Side-chain replacements in a minibinder against Csm2

The target is the CRISPR system Cms protein Csm2 from Peptoniphilus indolicus: MISKLGYVDEAEKIIKNLSERKLLNTNQIRKILSKVSVIYEKAKRKTGNLTEQEKMDLQVLRAHLIYDSGRDEGVRRFVSEAKLVENIKEIGDSREKLLIFCGYMEALVAYHKYYLANKSN

The starting binder has 92 residues: SERAELVEEVEDLFEELQDIFFEILDLVDDDDEEFEEAKRFLQRYLDAADRYEDFLNDGGSERGYRDIIRDLKRLIEEFERFLAELRRRARQ

Co-folded model of the target and the binder:
């Protein structure tokens, strides 16, 4: 799903589309990024398959995305359009896929900030 | 609205469970018997999240939100008891 070389372009396309549809939301997406950043910082220091604790952290993130989607349509569309739940399920025990996913999330949030600052249309 | 308040409460309870679970993980090592017990608590948390997802996909009902809230509050109490037990063991 997420391209190692193309995920930044995919992230911009998704966020631009959400912005054009007026579905961006600021606060909940920032909370999600903060949790991803913790996962990323720990994961990038290690090699080999994901540890049991890393896999548990990732599953907790999946649950967080699910319950945040219940409150806010903007978050729901972000999670579904970026396929975040599906992408997490595809990581399995692969550190490479986890690191790519974290980069994808950072790109999504960076473009979210960019397009939100320019929402005057 | 009443539905919006119920949704906010569900999210707050899930977030509380998540915080307690990370405190649990800080106290256990991968090869401890307690780590296997923590994995069982994680599974219960994930099962609750999966049930909530299914509930949302079915359209949600006020009664369903209240049932979920009751179940999450019970789960929090169980998580808190486990965390308290881990803290007692760590003092030994």
């Amino acid at each position: 799903m997420i391209s190692k070389l193309g995920y930044v372009d995919e992230a911009e396309k998704i966020i631009k589309n959400l912005s054009e549809r007026k579905l961006l939301n600021t606060n909940q997406i920032r909370k999600i990024l903060s949790k991803v950043s913790v996962i990323y910082e720990k994961a990038k220091r290690k090699t080999g398959n994901l540890t049991e604790q890393e896999k548990m952290d990732l599953q907790v993130l999946r649950a967080h995305l699910i319950y945040d989607s219940g409150r806010d349509e903007g978050v729901r569309r972000f999670v579904s359009e970026a396929k975040l739940v599906e992408n997490i399920k595809e990581i399995g025990d692969s550190r490479e896929k986890l690191l790519i996913f974290c980069g994808y999330m950072e790109a999504l949030v960076a473009y979210h900030k960019y397009y939100l600052a320019n929402k005057s249309n | 609205s009443e539905r919006a308040e119920l949704v906010e409460e569900v999210e707050d309870l899930f977030e509380e469970l998540q915080d307690i679970f990370f405190e649990i993980l800080d106290l256990v090592d991968d090869d401890d018997e307690e780590f296997e017990e923590a994995k069982r608590f994680l599974q219960r948390y994930l099962d609750a999240a999966d049930r909530y997802e299914d509930f949302l996909n079915d359209g949600g009902s006020e009664r369903g939100y209240r049932d979920i809230i009751r179940d999450l509050k019970r789960l929090i109490e169980e998580f808190e008891r486990f965390l308290a037990e881990l803290r007692r063991r760590a003092r030994q």

The site is a helical face of the target. M56, V60, A63, I66, Y67 and G70 offer largely nonpolar surface, bordered by polar residues including E52, Q53, R62, H64 and R71. The binder lays helices 1 and 2 against it. Every structure and effect here is a prediction, and nothing rests on a binding measurement. Each mutant is built on and compared with the working design, meaning the best so far.

The first mutant combines Y45E and Y52L in helix 2, where Y45 rests on target A63 and Y52 on target Y67. With these introduced, predicted affinity falls sharply. The model finds no reliable placement for the binder. Removing both rings and putting a charge beside A63 probably spoils the nonpolar fit, though either replacement could be responsible.

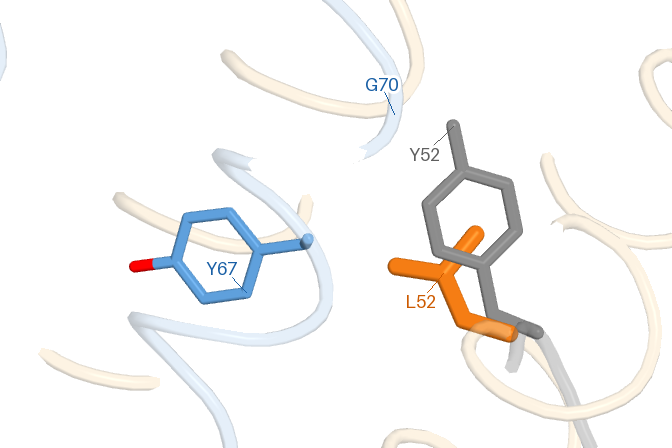
Y52L overlaid on the starting pose near target Y67 and G70, with the old side chain gray, the new one orange and target residues blue. Throughout, dashed lines are the polar contacts of just the one model drawn; the text counts only contacts that most of the models share.

L56F changes a helix 2 leucine that lies against target G70. Introducing it greatly decreases predicted affinity, and the binding mode becomes uncertain. Glycine lets a neighboring helix come very close, so there may be no room for a rigid ring.

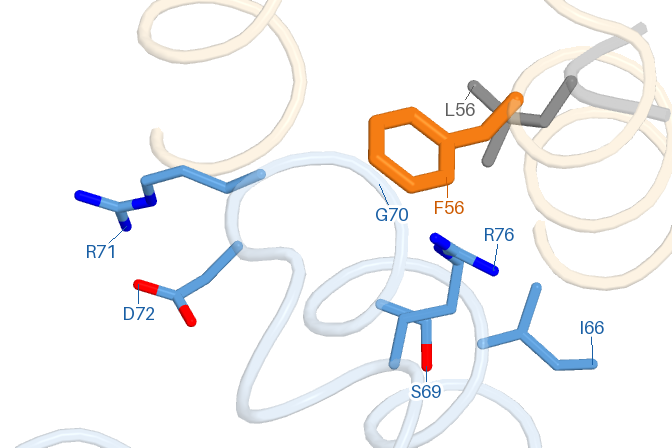
L56F overlaid on the starting pose, with target I66, G70, R71 and their neighbors.

Next come E15L and K39E. In helix 1, E15 grazes target H64 and Y67, while K39 in helix 2 leans on target M56. Think of the pair as a large downgrade to predicted binding. No dependable complex emerges. One possibility is that the new glutamate at 39 repels nearby target E52, but its effect cannot be separated from that of E15L.

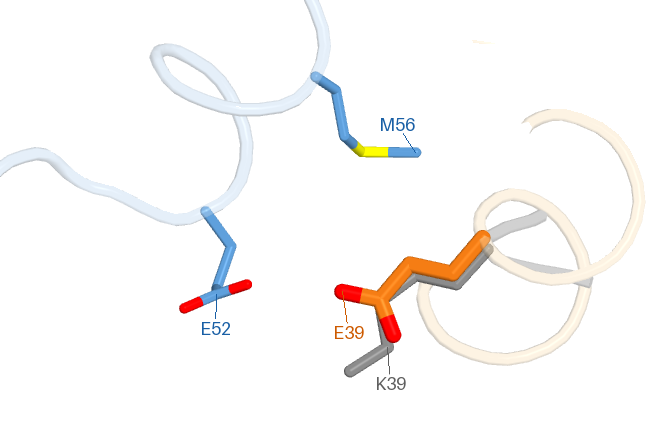
K39E with target E52 and M56.

F22L and L25S both shrink helix 1 side chains, with F22 sitting against target V60 and L25 against target M56. There is reason to expect that they make binding stronger. L22 only brushes V60, and S25 forms a hydrogen bond to target Q53. A small polar group may suit this edge of the site better than bulk, although neither replacement is tested alone. Both join the working design.

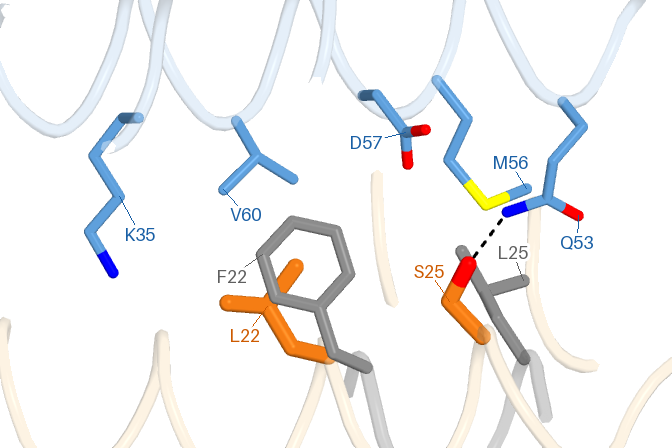
L25S and F22L with target Q53, M56, V60 and nearby residues.

Y45M and L46Y alter neighbors in helix 2, where Y45 covers target V60 and A63 and L46 meets target Q59. With these introduced, computed affinity drops steeply, and the binder has no trustworthy position. Methionine may cover the patch less well than a ring, or the new tyrosine may crowd the interface.

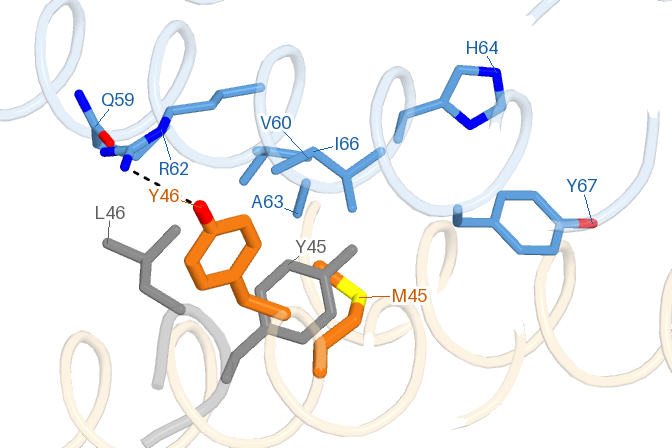
L46Y and Y45M with the target stretch from Q59 to Y67.

L42A trims a helix 2 leucine that presses against target M56. Introducing it greatly decreases predicted affinity, leaving no convincing docked structure. Alanine probably cannot reach the methionine and leaves a gap in the hydrophobic contact.

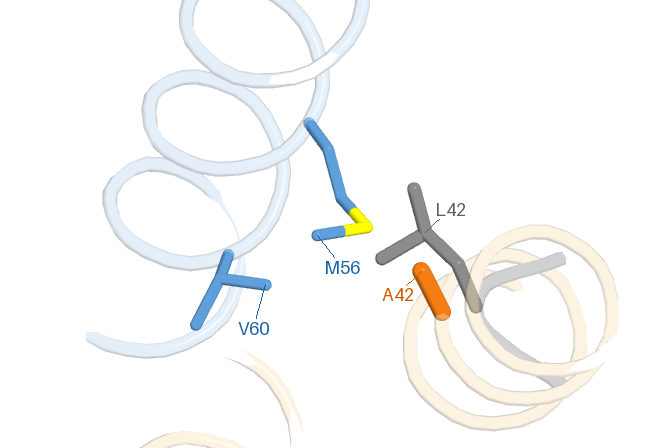
L42A with target M56 and V60.

F14M replaces the helix 1 ring that lies against target Y67. Think of it as a major downgrade to modelled binding. The complex is too uncertain to read contacts from. Methionine is still hydrophobic, so its flexible, unbranched shape may be the problem.

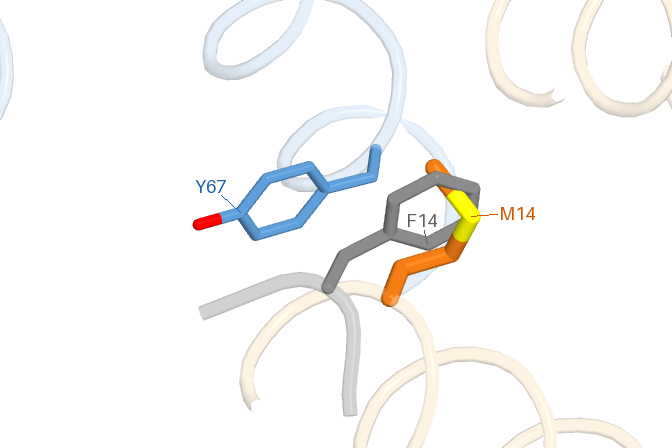
F14M with target Y67.

D12Q and E15W are both in helix 1. D12 has no consistent partner on the target, and E15 now forms a salt bridge with target K31. There is reason to expect that this mutant binds more weakly. Q12 also finds no lasting partner, while W15 lies against target H64 and Y67. The added ring contact may not repay the lost salt bridge, though D12Q could contribute too.

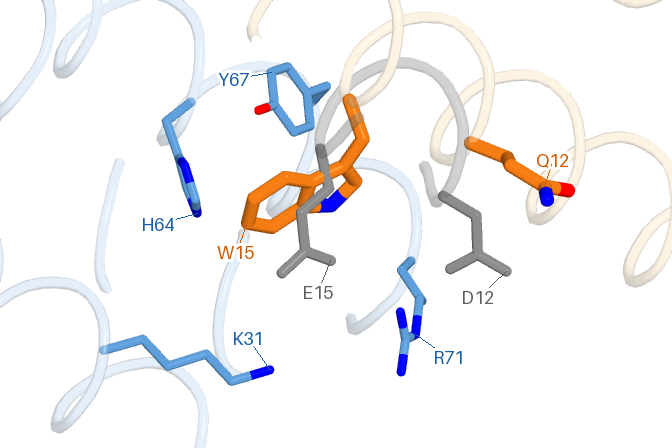
E15W and D12Q with target K31, H64, Y67 and R71.

E8Y and F35L act at opposite ends of the site. E8 in helix 1 pairs with the charge of target R71, and F35 in helix 2 spans target E52, Q53 and M56. With both introduced, predicted affinity falls. Y8 touches R71 without the charge pairing, L35 reaches only E52, and binder S25 loses its hydrogen bond to Q53. Any of these losses could explain the decline.

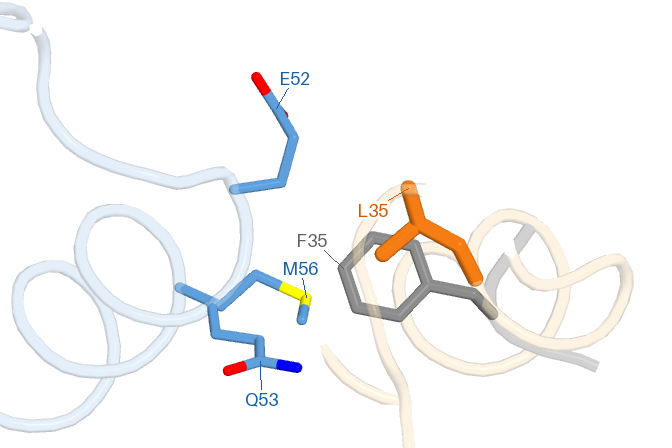
F35L with target E52, Q53 and M56.

Q18E adds a charge in helix 1, where Q18 touches target V60 and hydrogen bonds to target Y67. Introducing it increases predicted affinity. E18 keeps those contacts, gains a salt bridge with target K35, and both rests against and hydrogen bonds to target H64. A carboxylate seems well matched to this cluster of lysine, histidine and tyrosine, even though binder E11 loses its salt bridge with target R71. The working design takes on Q18E.

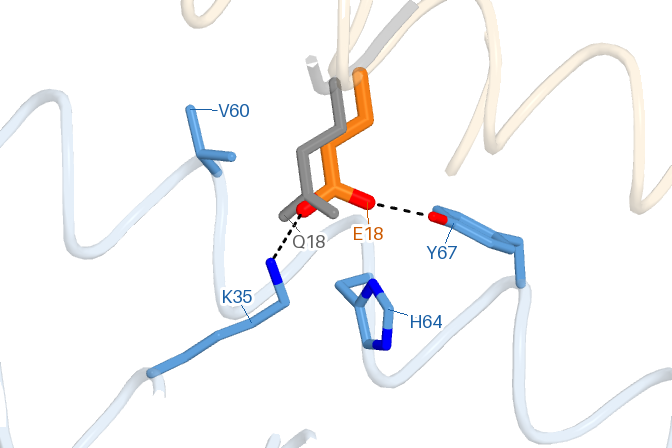
Q18E with target K35, V60, H64 and Y67.

The next mutant pairs S25T with L46Y, changing the serine bonded to target Q53 and the leucine against target Q59. Think of it as a large downgrade to predicted binding. T25 loses the hydrogen bond and only skims target Q53 and M56. Y46 hydrogen bonds to target R62 and lies across R62, A63 and I66. Some other contacts appear, but binder D50 loses its salt bridge with R62 and binder L56 leaves target G70. Tyrosine may be displacing helix 2, which would fit the earlier L46Y mutant, but it is never tested alone.

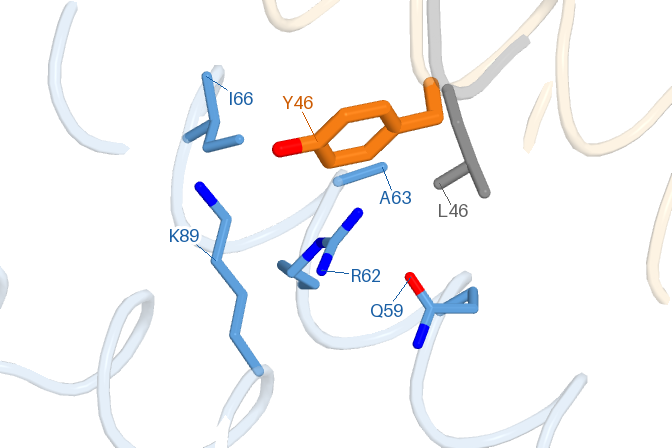
L46Y with target Q59, R62, A63, I66 and K89.

E11R reverses a charge in helix 1. E11 lies against target Y67 and R71, hydrogen bonds to the R71 backbone, and sits near the like charge of target D68. There is reason to expect that binding becomes neither stronger nor weaker. R11 keeps touching Y67 and R71 and forms a salt bridge with D68, but now has a like charge in R71. It appears to trade one repulsion for another, and the working design keeps E11.

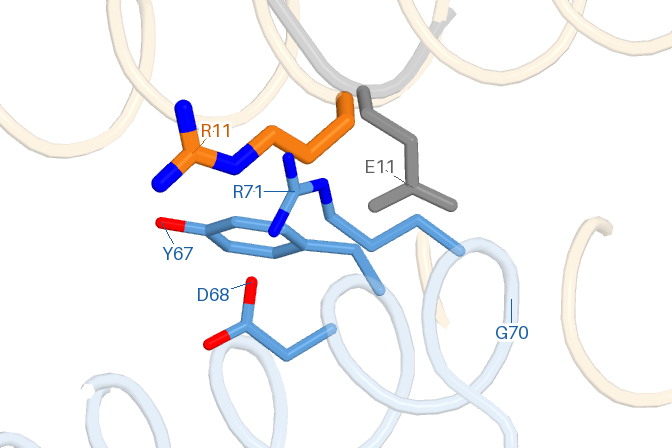
E11R with target Y67, D68, G70 and R71.

L46S shortens the helix 2 leucine against target Q59. With it introduced, predicted affinity holds about steady. S46 makes only glancing contact with target Q59 and R62, suggesting that the leucine contributes little. The replacement is not carried forward.

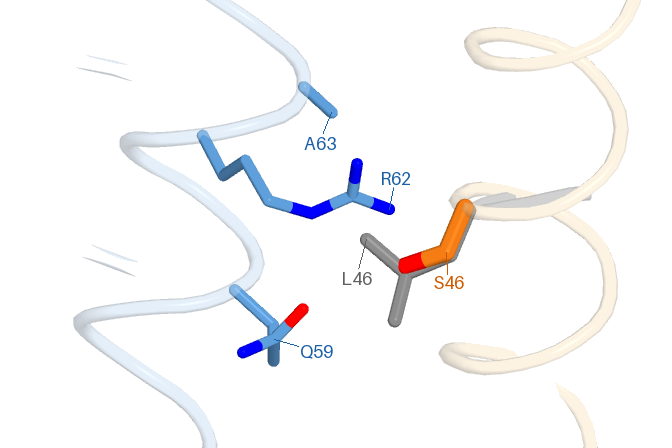
L46S with target Q59, R62 and A63.

E11A and F14L change the helix 1 glutamate beside target Y67, D68 and R71, along with the phenylalanine against Y67. Introducing them increases predicted affinity. A11 still touches Y67 and R71 with no charge to repel either neighbor, and L14 keeps the Y67 contact. Branched leucine may fit where methionine did not, although the surrounding binder has changed since that mutant. The credit cannot be divided, and both enter the working design.

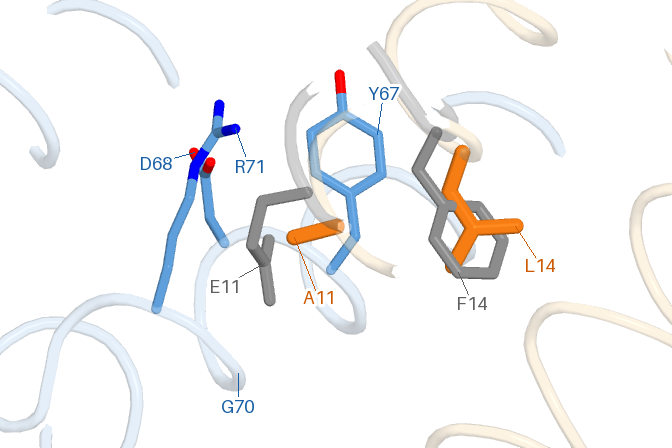
E11A and F14L with target Y67, D68, G70 and R71.

D50Y replaces the helix 2 aspartate that forms a salt bridge with target R62. Think of it as a downgrade to predicted binding. Y50 hydrogen bonds to R62 and lies against it and target I66, while binder A11 loses touch with target Y67. The charge pair is probably worth more than the ring's extra surface.

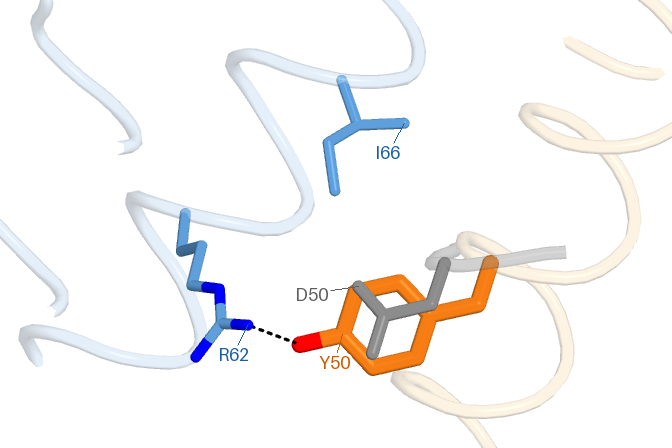
D50Y with target R62 and I66.

E53Q neutralizes a helix 2 glutamate resting on target I66. There is reason to expect essentially unchanged binding. Binder Q53 keeps that contact and also reaches target V85. The side chain's length probably matters more here than its charge, and the working design keeps E53.

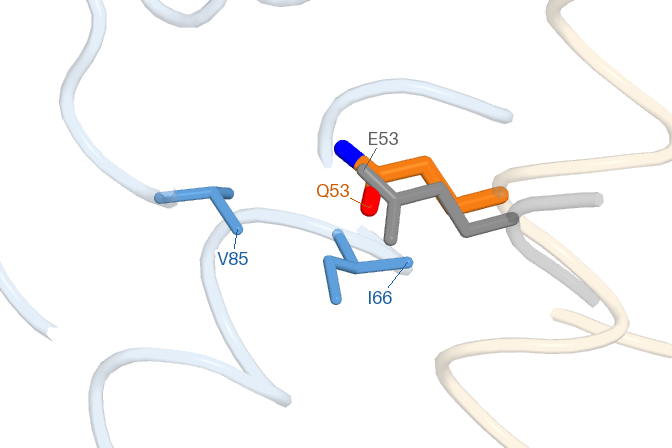
E53Q with target I66 and V85.

The best design carries E11A, F14L, Q18E, F22L and L25S, and is predicted to bind far better than the start, with a confidently modelled interface: SERAELVEEVADLLEELEDIFLEISDLVDDDDEEFEEAKRFLQRYLDAADRYEDFLNDGGSERGYRDIIRDLKRLIEEFERFLAELRRRARQ

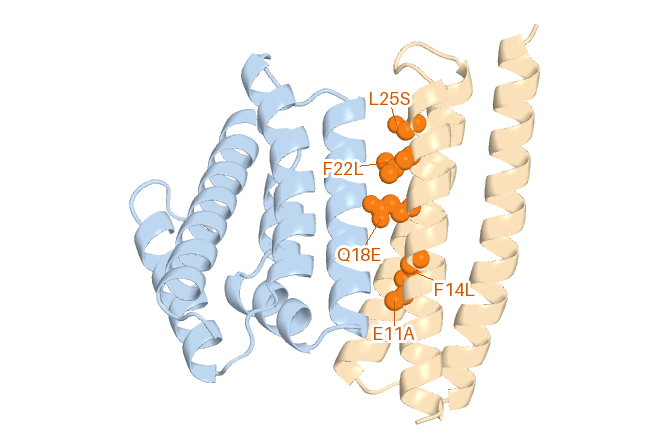
The whole final complex, with the target pale blue, the binder pale orange and side chains that differ from the start as orange spheres.

For this target, the predictions favor close nonpolar coverage of the central face. Binder F21, F35 and L42 surround target M56, binder Y45 and A49 cover target A63, binder A11, L14 and Y52 meet target Y67, and binder L56 fits against target G70. Around that core they favor matched polar groups: binder E18 at target K35, H64 and Y67, binder D50 at target R62, and a small serine at 25 for target Q53. In the final model, binder D12 and E15 also pair with target R71, and binder K39 with target E52. Binder position 46 tolerates serine and 53 tolerates glutamine.

The predictions argue against alanine at binder position 42, methionine at 14, phenylalanine at 56 and tyrosine at 50. They also disfavor tyrosine at 46, a lost ring at 35, 45 or 52, and a lost or reversed charge at 8, 15 or 39, though that evidence comes only from paired replacements.